# Mutating an antibody Fv against a Sphingomonas DUF6894 protein

The target is a DUF6894 domain-containing protein from Sphingomonas, possibly a single domain of it: MQRYRFQFGDVGGFAGETLESDHSSGEDAMCDAARTAAEMLKEQAQAGPGLNGFTITIVGPDGQAVGGIEVLIRGPSDRL

The starting Fv, numbered sequentially along each chain, is: VH: EVHLVESGGALVKPGGSLKLSCAASGFTIKFKNISWVRQTPDKRLEWVATIAGIKGSQYYPDSVKGQFTISRDNAKNTLYLQMSSLKSEDTAMYYCSIHASLDSAYWGQGTSVTVSS VL: DVLMTQTPLSLPVSLGDQASISCKSSQSLLDFFGYNRLEWYLQKPGQSPKLLVYKASNLGSGVPDRFSGSGSGTDFTLKISRVEAEDLGTYYCFQTSNNTMAFGGGTKLEIK

In silico complex, binder last:
Amino acid sequence: MQRYRFQFGDVGGFAGETLESDHSSGEDAMCDAARTAAEMLKEQAQAGPGLNGFTITIVGPDGQAVGGIEVLIRGPSDRL
Amino acid sequence: EVHLVESGGALVKPGGSLKLSCAASGFTIKFKNISWVRQTPDKRLEWVATIAGIKGSQYYPDSVKGQFTISRDNAKNTLYLQMSSLKSEDTAMYYCSIHASLDSAYWGQGTSVTVSS
Amino acid sequence: DVLMTQTPLSLPVSLGDQASISCKSSQSLLDFFGYNRLEWYLQKPGQSPKLLVYKASNLGSGVPDRFSGSGSGTDFTLKISRVEAEDLGTYYCFQTSNNTMAFGGGTKLEIK
Repeated sequence: MQRYRFQFGDVGGFAGETLESDHSSGEDAMCDAARTAAEMLKEQAQAGPGLNGFTITIVGPDGQAVGGIEVLIRGPSDRL
Repeated sequence: EVHLVESGGALVKPGGSLKLSCAASGFTIKFKNISWVRQTPDKRLEWVATIAGIKGSQYYPDSVKGQFTISRDNAKNTLYLQMSSLKSEDTAMYYCSIHASLDSAYWGQGTSVTVSS
Repeated sequence: DVLMTQTPLSLPVSLGDQASISCKSSQSLLDFFGYNRLEWYLQKPGQSPKLLVYKASNLGSGVPDRFSGSGSGTDFTLKISRVEAEDLGTYYCFQTSNNTMAFGGGTKLEIK
């Protein structure tokens, strides 16, 4: 088990919050980040209108990014 | 529809304290990174605090660390800045802001703080 | 902390001129997702700053296409292809990386 860090950001760029968790691999850390992203999106939707995209950057024990999740919210008038 | 309104700016003596408010409407502050930015009389813009949406983690530049405290009340949809040990260098217009989320950024109109004998 | 160096401090122009403003950061602003975390703002007298460019090169909502941003890493440029009276004011570059924020010192665009 090694220490990973999830750095949270919005799509516009500020990485505000960092959480730490222990995982046996980068792949296991990615699965936990995906679960976290799903929970965040669900909580936003339950709070009502105003959904926002966000990012999670997964930083491994050596301080290098091992992966990331980007959640994009696009409306009908947004450029795709 | 996003609207930010700052209040609580005043004339304060050196060493004094002041609490600023930023009322938000058109969105829920709980999930946003929201910041305080000040503009000094020489027109320089300075970041002074950010609160991160998920757990409410607080970030400050070294220049105000230990002097300012950012907080929020999610039920009131309101952001706060508690300022203490105020100095003349803290004289500025104080804005709350949400920096670019996709193609838009939001700033209030600001509230004026003057620290003078 | 990230140091942002903006030049020139003052840029006198005639209407219709091209204008160019430089911004340099002490650290790379490129994030894991490939975005440069650099914005440009215009502040007119008596107003709050208004977004012009985000992610170094994307125009903000309602911003005319005579504005353009370019650059990557540490070196960034804002260009105005043909200055109009509405473009006068103070321009700021701004970074949101490494859990910090920083502004450039500003460039005043004014009629000579």

All structures and binding changes described here are computational predictions, not experimental observations.

## 1. VH S57I and VL E39D

As a result of VH S57I and VL E39D, predicted affinity is neither gained nor lost, and the starting Fv remains the parent sequence. In CDR-H2, isoleucine rests against target Glu17 as serine did. In CDR-L1, the shorter aspartate gives up only a marginal contact with target Gly12.

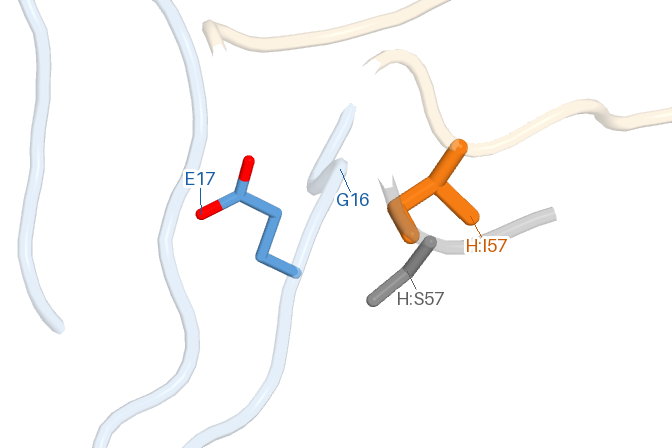
VH S57I is shown with the old side chain in gray, the new one in orange and target Gly16 and Glu17 in blue. Here and below, any dashes link polar atoms that lie close in one sampled model; the description keeps to bonds found in a majority of the models.

## 2. VH A100I and VL Y35H

All told, the VH A100I, VL Y35H mutant is predicted to bind more strongly, and it becomes the parent sequence. In CDR-H3, Ala100 only grazed the target loop around Gly12, whereas Ile100 hydrogen-bonds through its backbone to target Asn52. VL His35 preserves the tyrosine's packing and hydrogen bond with target Glu70. Elsewhere, VH Ser57 gains hydrogen bonds to target Glu17, while VH Lys32 lets go of Asn52. The gain may come from a better-seated CDR-H3, though neither mutation is tested alone.

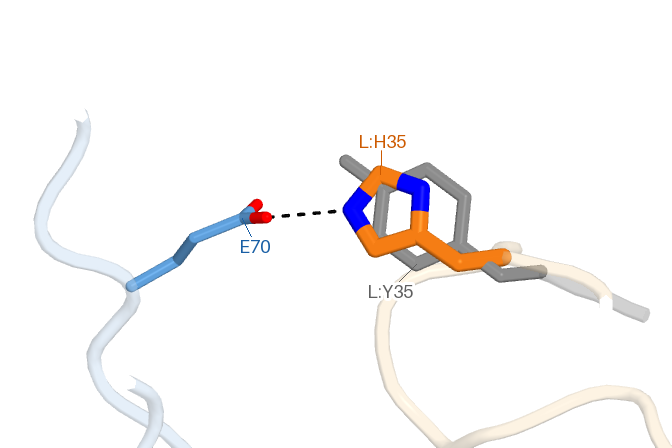
VL Y35H is shown with target Glu70.

## 3. VH A52Y and Y59L

Applied to this binder, VH A52Y and Y59L are predicted to be detrimental, so the parent sequence stands. Within CDR-H2, Tyr52 extends alanine's contact with target Glu17 to Ala15 and Gly16. Leu59, however, makes no lasting contact, whereas Tyr59 lay over target Phe14, Gly16 and Glu17 and hydrogen-bonded to the target backbone. Losing that ring and hydroxyl probably outweighs what Tyr52 adds.

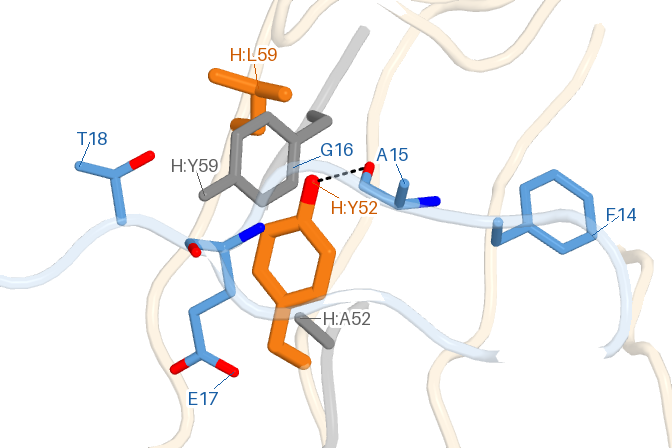
VH A52Y and Y59L are shown with target Phe14 through Thr18.

## 4. VH N33G and L102I

With VH N33G and L102I, modelled affinity stays about level, and neither mutation is kept. Asn33 in CDR-H1 packed against target Phe14 and hydrogen-bonded to its backbone; glycine instead makes a backbone hydrogen bond to target Asp10, which may compensate. In CDR-H3, isoleucine takes over leucine's hydrophobic contact with target Val11.

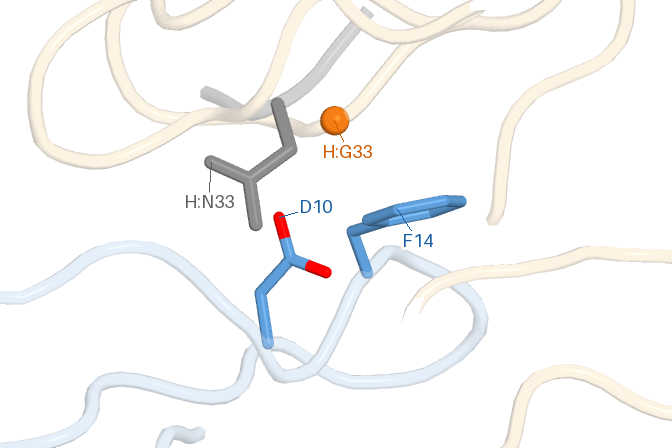
VH N33G is shown with target Asp10 and Phe14.

## 5. VH K32H and VL S97G

The VH K32H, VL S97G mutant is expected to bind no differently, leaving the parent sequence unchanged. VH His32 retains lysine's hydrogen bond to the backbone of target Gly50 and shifts its packing to Asn52, so a full positive charge seems unnecessary here. VL residue 97, in CDR-L3, only brushes target Ala15 in either form.

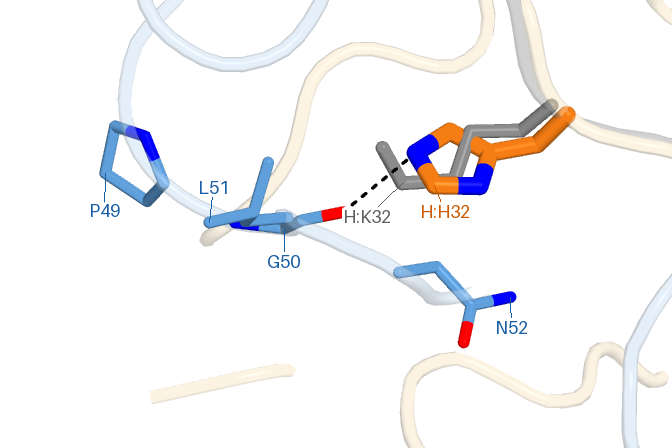
VH K32H is shown with target Pro49 through Asn52.

## 6. VH N33R and G53E

Together, VH N33R and G53E are predicted to be detrimental to binding and are discarded. Arg33 keeps asparagine's contacts with target Phe14 and adds a salt bridge to Asp10. But VH Glu53, replacing a glycine at the fringe of the interface, brings a negative charge close to target Glu17. Repulsion is a plausible cause, although the bulky arginine may also disturb the target loop, with which VL Arg37 loses contacts.

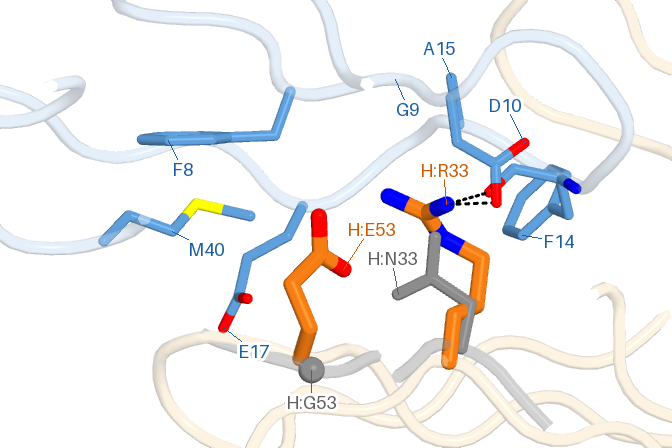
VH N33R and G53E are shown with target residues including Asp10, Phe14 and Glu17.

## 7. VL F33L and H35K

As a result of VL F33L and H35K, predicted affinity is lost, and the parent sequence is retained. In CDR-L1, Phe33 spanned target strand residues Thr55, Ile56, Gly68, Ile69 and Glu70; leucine reaches only Glu70. Lys35, despite its complementary charge, loses histidine's hydrogen bond to Glu70, and VL Lys55 forms a salt bridge there instead. A broad ring probably suits this surface because glycine leaves it flat and exposed.

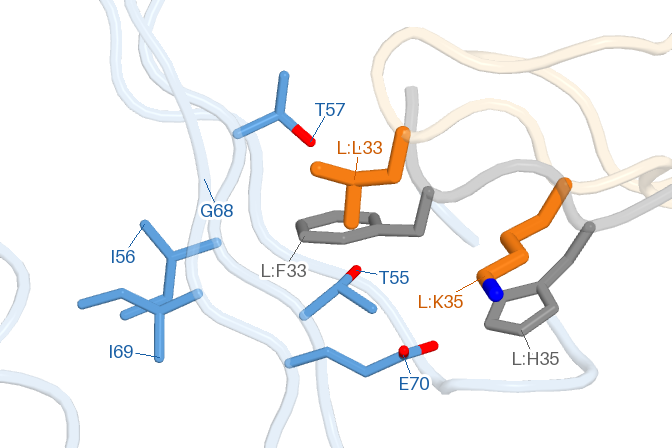
VL F33L and H35K are shown with target Thr55 through Thr57 and Gly68 through Glu70.

## 8. VH N33S and L102V

Overall, the VH N33S, L102V mutant is computed to bind much like the parent sequence, which it does not replace. Ser33 trades asparagine's contacts with target Phe14 for side-chain and backbone hydrogen bonds to Asp10. Val102 still meets target Val11, as leucine did. Both positions appear to tolerate a smaller residue of similar character.

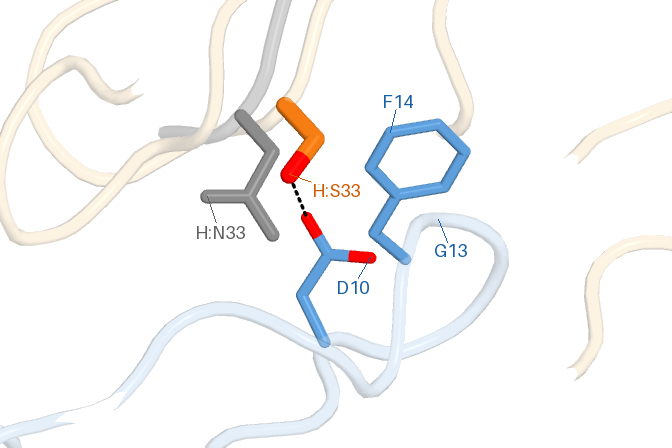
VH N33S is shown with target Asp10, Gly13 and Phe14.

## 9. VH F27M and VL R37Y

Applied together, VH F27M and VL R37Y are predicted to be beneficial, and both enter the parent sequence. In CDR-H1, Met27 reaches target Gly50, where phenylalanine had no stable contact. In CDR-L1, Arg37 hydrogen-bonded to the backbone of target Asp10 and Gly13; tyrosine instead lies against Gly12 and Gly13, whose lack of side chains lets a ring approach closely. VH Ile100 also settles against target Val11, while VH Asn33 leaves Phe14. Improved packing may explain the gain, but the credit cannot be divided.

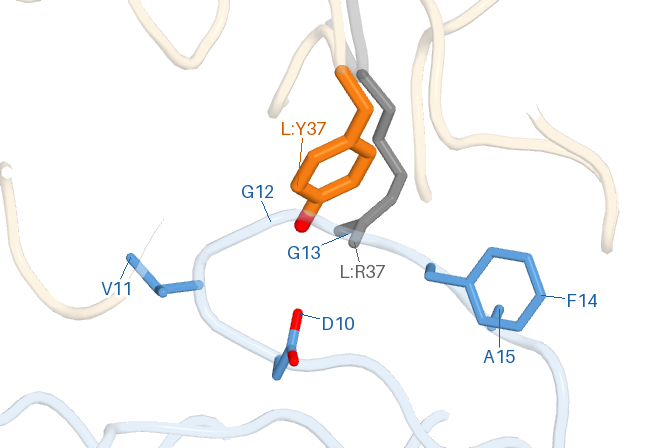
VL R37Y is shown with target Asp10 through Ala15.

## 10. VH K32Q and N33F

With VH K32Q and N33F, modelled affinity falls, and neither is adopted. Gln32 keeps lysine's hydrogen bond to the target Gly50 backbone and adds another to Asn52. Phe33 packs against target Asp10 and Phe14 but cannot supply the hydrogen bond that asparagine now makes to Asp10. Placing a large nonpolar ring against a carboxylate may be the cost.

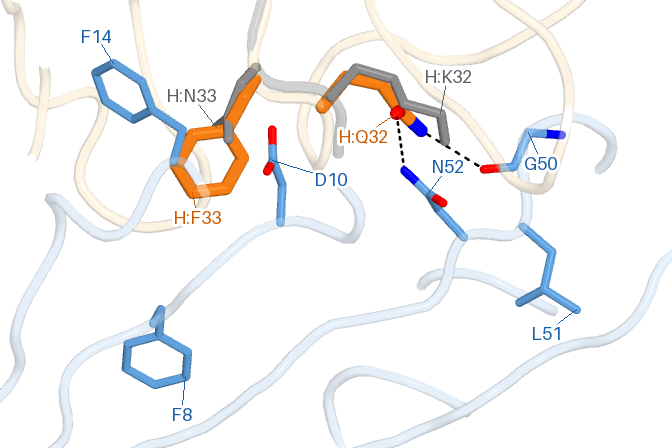
VH K32Q and N33F are shown with target residues including Asp10, Phe14, Gly50 and Asn52.

## 11. VH T28E and L102Y

The VH T28E, L102Y mutant is expected to bind more weakly and is set aside. In CDR-H1, Glu28 keeps threonine's contact with target Ala47 but loses the backbone hydrogen bond to Pro49. Tyr102 extends leucine's current packing on target Ile73 to Gly75, while its backbone bond to Asn52 passes to neighboring residues. VH Phe31 loses target Gln44 and Ala47, and VH Ile100 loses Val11, suggesting that the larger side chains unsettle their loops.

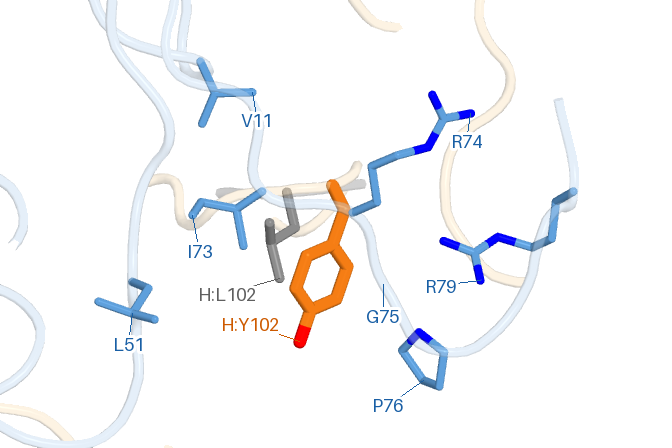
VH L102Y is shown with target residues including Val11, Ile73 and Gly75.

## 12. VL T96S and N98G

In this binder, VL T96S and N98G are predicted to be beneficial, and the mutant becomes the parent sequence. In CDR-L3, Ser96 preserves threonine's hydrogen bonds to the backbone of target Gly12 and Phe14. Asn98 had no lasting contact, but Gly98 pairs its backbone with those of target Gly13 and Ala15. Glycine's small size and flexibility may permit this approach, although it is not tested alone. VL Lys55 also gains a salt bridge to target Glu70, while VL Asn99 loses a hydrogen bond to Gly16.

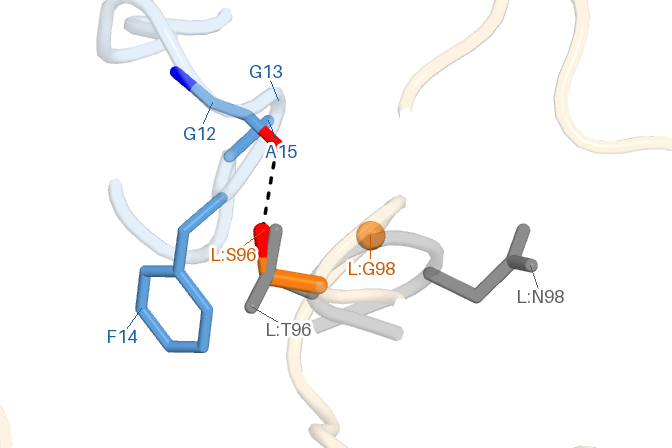
VL T96S and N98G are shown with target Gly12 through Ala15.

## 13. VH I100L and VL Y37E

As a result of VH I100L and VL Y37E, predicted affinity is lost, so the parent sequence stands. VH Leu100 exchanges isoleucine's packing against target Val11 for a backbone hydrogen bond to Asn52. VL Glu37 touches target Gly13 but no longer Gly12. A carboxylate is probably a poor substitute for a ring on this glycine-rich loop, which also carries the acidic Asp10.

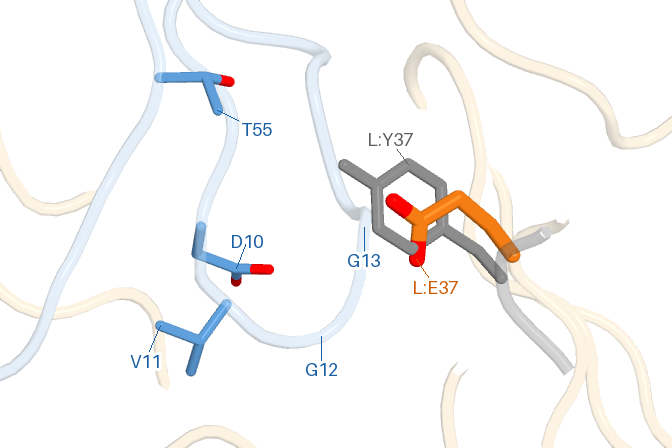
VL Y37E is shown with target Asp10 through Gly13 and Thr55.

## 14. VH Y59L and I100T

All told, the VH Y59L, I100T mutant is predicted to bind far more weakly and is discarded. Leu59 again forfeits tyrosine's packing on target Phe14 and Gly16 and its hydrogen bond to the Gly16 backbone. The smaller, more polar Thr100 leaves target Val11 and only skims Leu51 and Asn52. The salt bridge from VL Lys55 to target Glu70 also disappears. Both Y59L mutants fare poorly, which implicates the tyrosine, though each carries a second mutation.

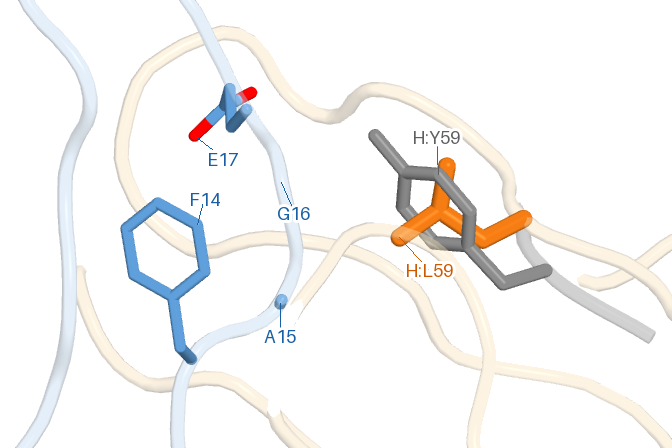
VH Y59L is shown with target Phe14 through Glu17.

## 15. VH G26A and G53H

Applied to the parent sequence, VH G26A and G53H are predicted to be neutral and are not carried forward. Ala26, like glycine, hardly meets target Pro49. His53 turns a glancing contact with target Glu17 into a backbone hydrogen bond, perhaps offset by VH Thr28 losing target Ala47 and Pro49. Position 53 can evidently hold a large side chain, so glutamate's charge was probably more troublesome than its size.

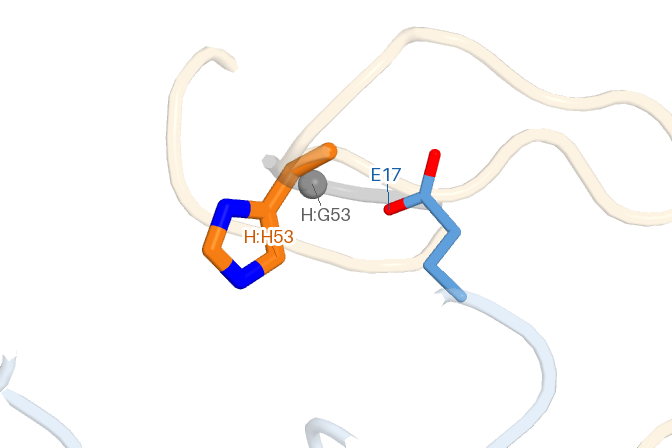
VH G53H is shown with target Glu17.

## 16. VH F31G and VL N99S

With VH F31G and VL N99S, computed affinity drops, and the parent sequence is kept. In CDR-H1, Phe31 lay along target helix residues Glu43, Gln44 and Ala47, all of which glycine abandons. The Fv shifts on the target, and VH Met27 and Thr28 lose their contacts too. VL residue 99 is peripheral before and after, so the missing ring is the likelier cause.

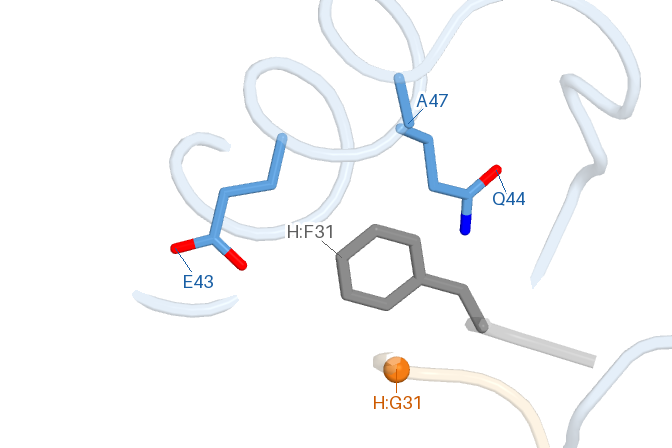
VH F31G is shown with target Glu43, Gln44 and Ala47.

## 17. VH K55N and S57Y

The VH K55N, S57Y mutant is expected to bind far more weakly and is not retained. In CDR-H2, Lys55 hydrogen-bonded to target Glu17 and Thr18 and packed against Glu17 and Leu19, while Ser57 bonded to Glu17 through both backbone and hydroxyl. Their replacements merely rest against Glu17, and VH Ile54 and Gly56 lose their backbone bonds to it as well. The loop appears to have cradled the glutamate with a hydrogen-bond network that packing cannot replace.

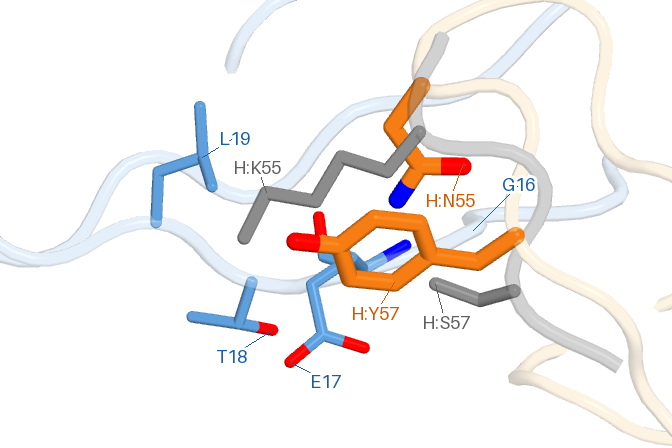
VH K55N and S57Y are shown with target Gly16 through Leu19.

## 18. VH F31L and N33A

In combination, VH F31L and N33A are predicted to be detrimental, and the parent sequence is unchanged. Leu31 keeps phenylalanine's contacts with target Glu43 and Gln44 but falls short of Ala47. Ala33 loses asparagine's hydrogen bond to target Asp10 and most of its contact with Phe14. Unlike the tolerated glycine and serine, it makes no bond to Asp10, so either mutation could contribute.

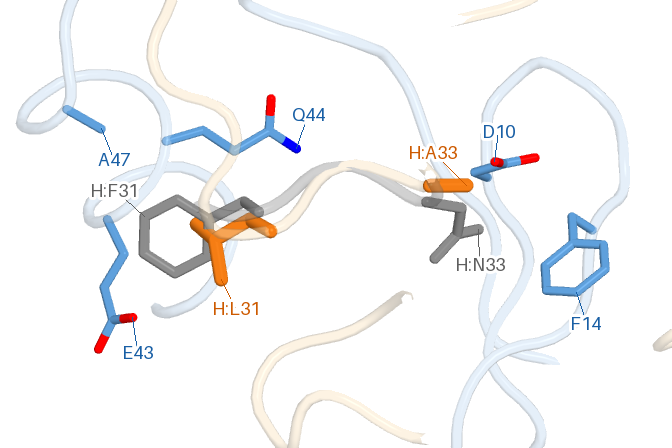
VH F31L and N33A are shown with target Asp10, Phe14, Glu43, Gln44 and Ala47.

## The resulting design and what the target favors

The best design is mutant 12, which carries VH F27M and A100I with VL Y35H, R37Y, T96S and N98G. It is predicted to bind far more strongly than the starting Fv, with a confidently modelled interface.

Its sequence is: VH: EVHLVESGGALVKPGGSLKLSCAASGMTIKFKNISWVRQTPDKRLEWVATIAGIKGSQYYPDSVKGQFTISRDNAKNTLYLQMSSLKSEDTAMYYCSIHISLDSAYWGQGTSVTVSS VL: DVLMTQTPLSLPVSLGDQASISCKSSQSLLDFFGHNYLEWYLQKPGQSPKLLVYKASNLGSGVPDRFSGSGSGTDFTLKISRVEAEDLGTYYCFQSSGNTMAFGGGTKLEIK

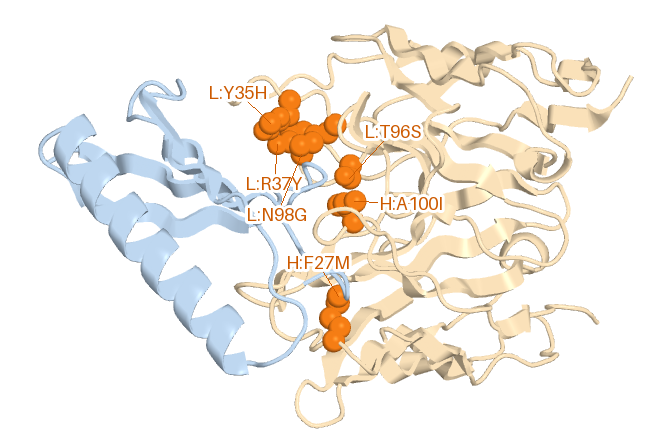
The final complex is shown with the target in pale blue, the binder in pale orange and side chains that differ from the start as orange spheres.

Because the mutations come in pairs, preferences at individual positions are inferences. The predictions favor aromatic rings at several sites: VH Phe31 on the target helix, VH Tyr59 on target Phe14 and Gly16, VL Phe33 across the strands around target Gly68, and VL Tyr37 on target Gly12 and Gly13. The same glycine-rich loop suits small residues at VL 96 and 98 that bond to its backbone, and isoleucine at VH 100 against target Val11.

The target's acidic residues are best met by well-placed hydrogen-bond donors. The predictions favor keeping VH Lys55 and Ser57 in the loop around Glu17, VL His35 beside Glu70, and a small residue at VH 33 that can bond to Asp10. At VH 102, mid-sized aliphatic side chains are tolerated.

They argue against shrinking the contacting rings, placing bulky residues at VH 33 or 102, disturbing the CDR-H2 hydrogen bonds, and adding negative charge near target Asp10 or Glu17.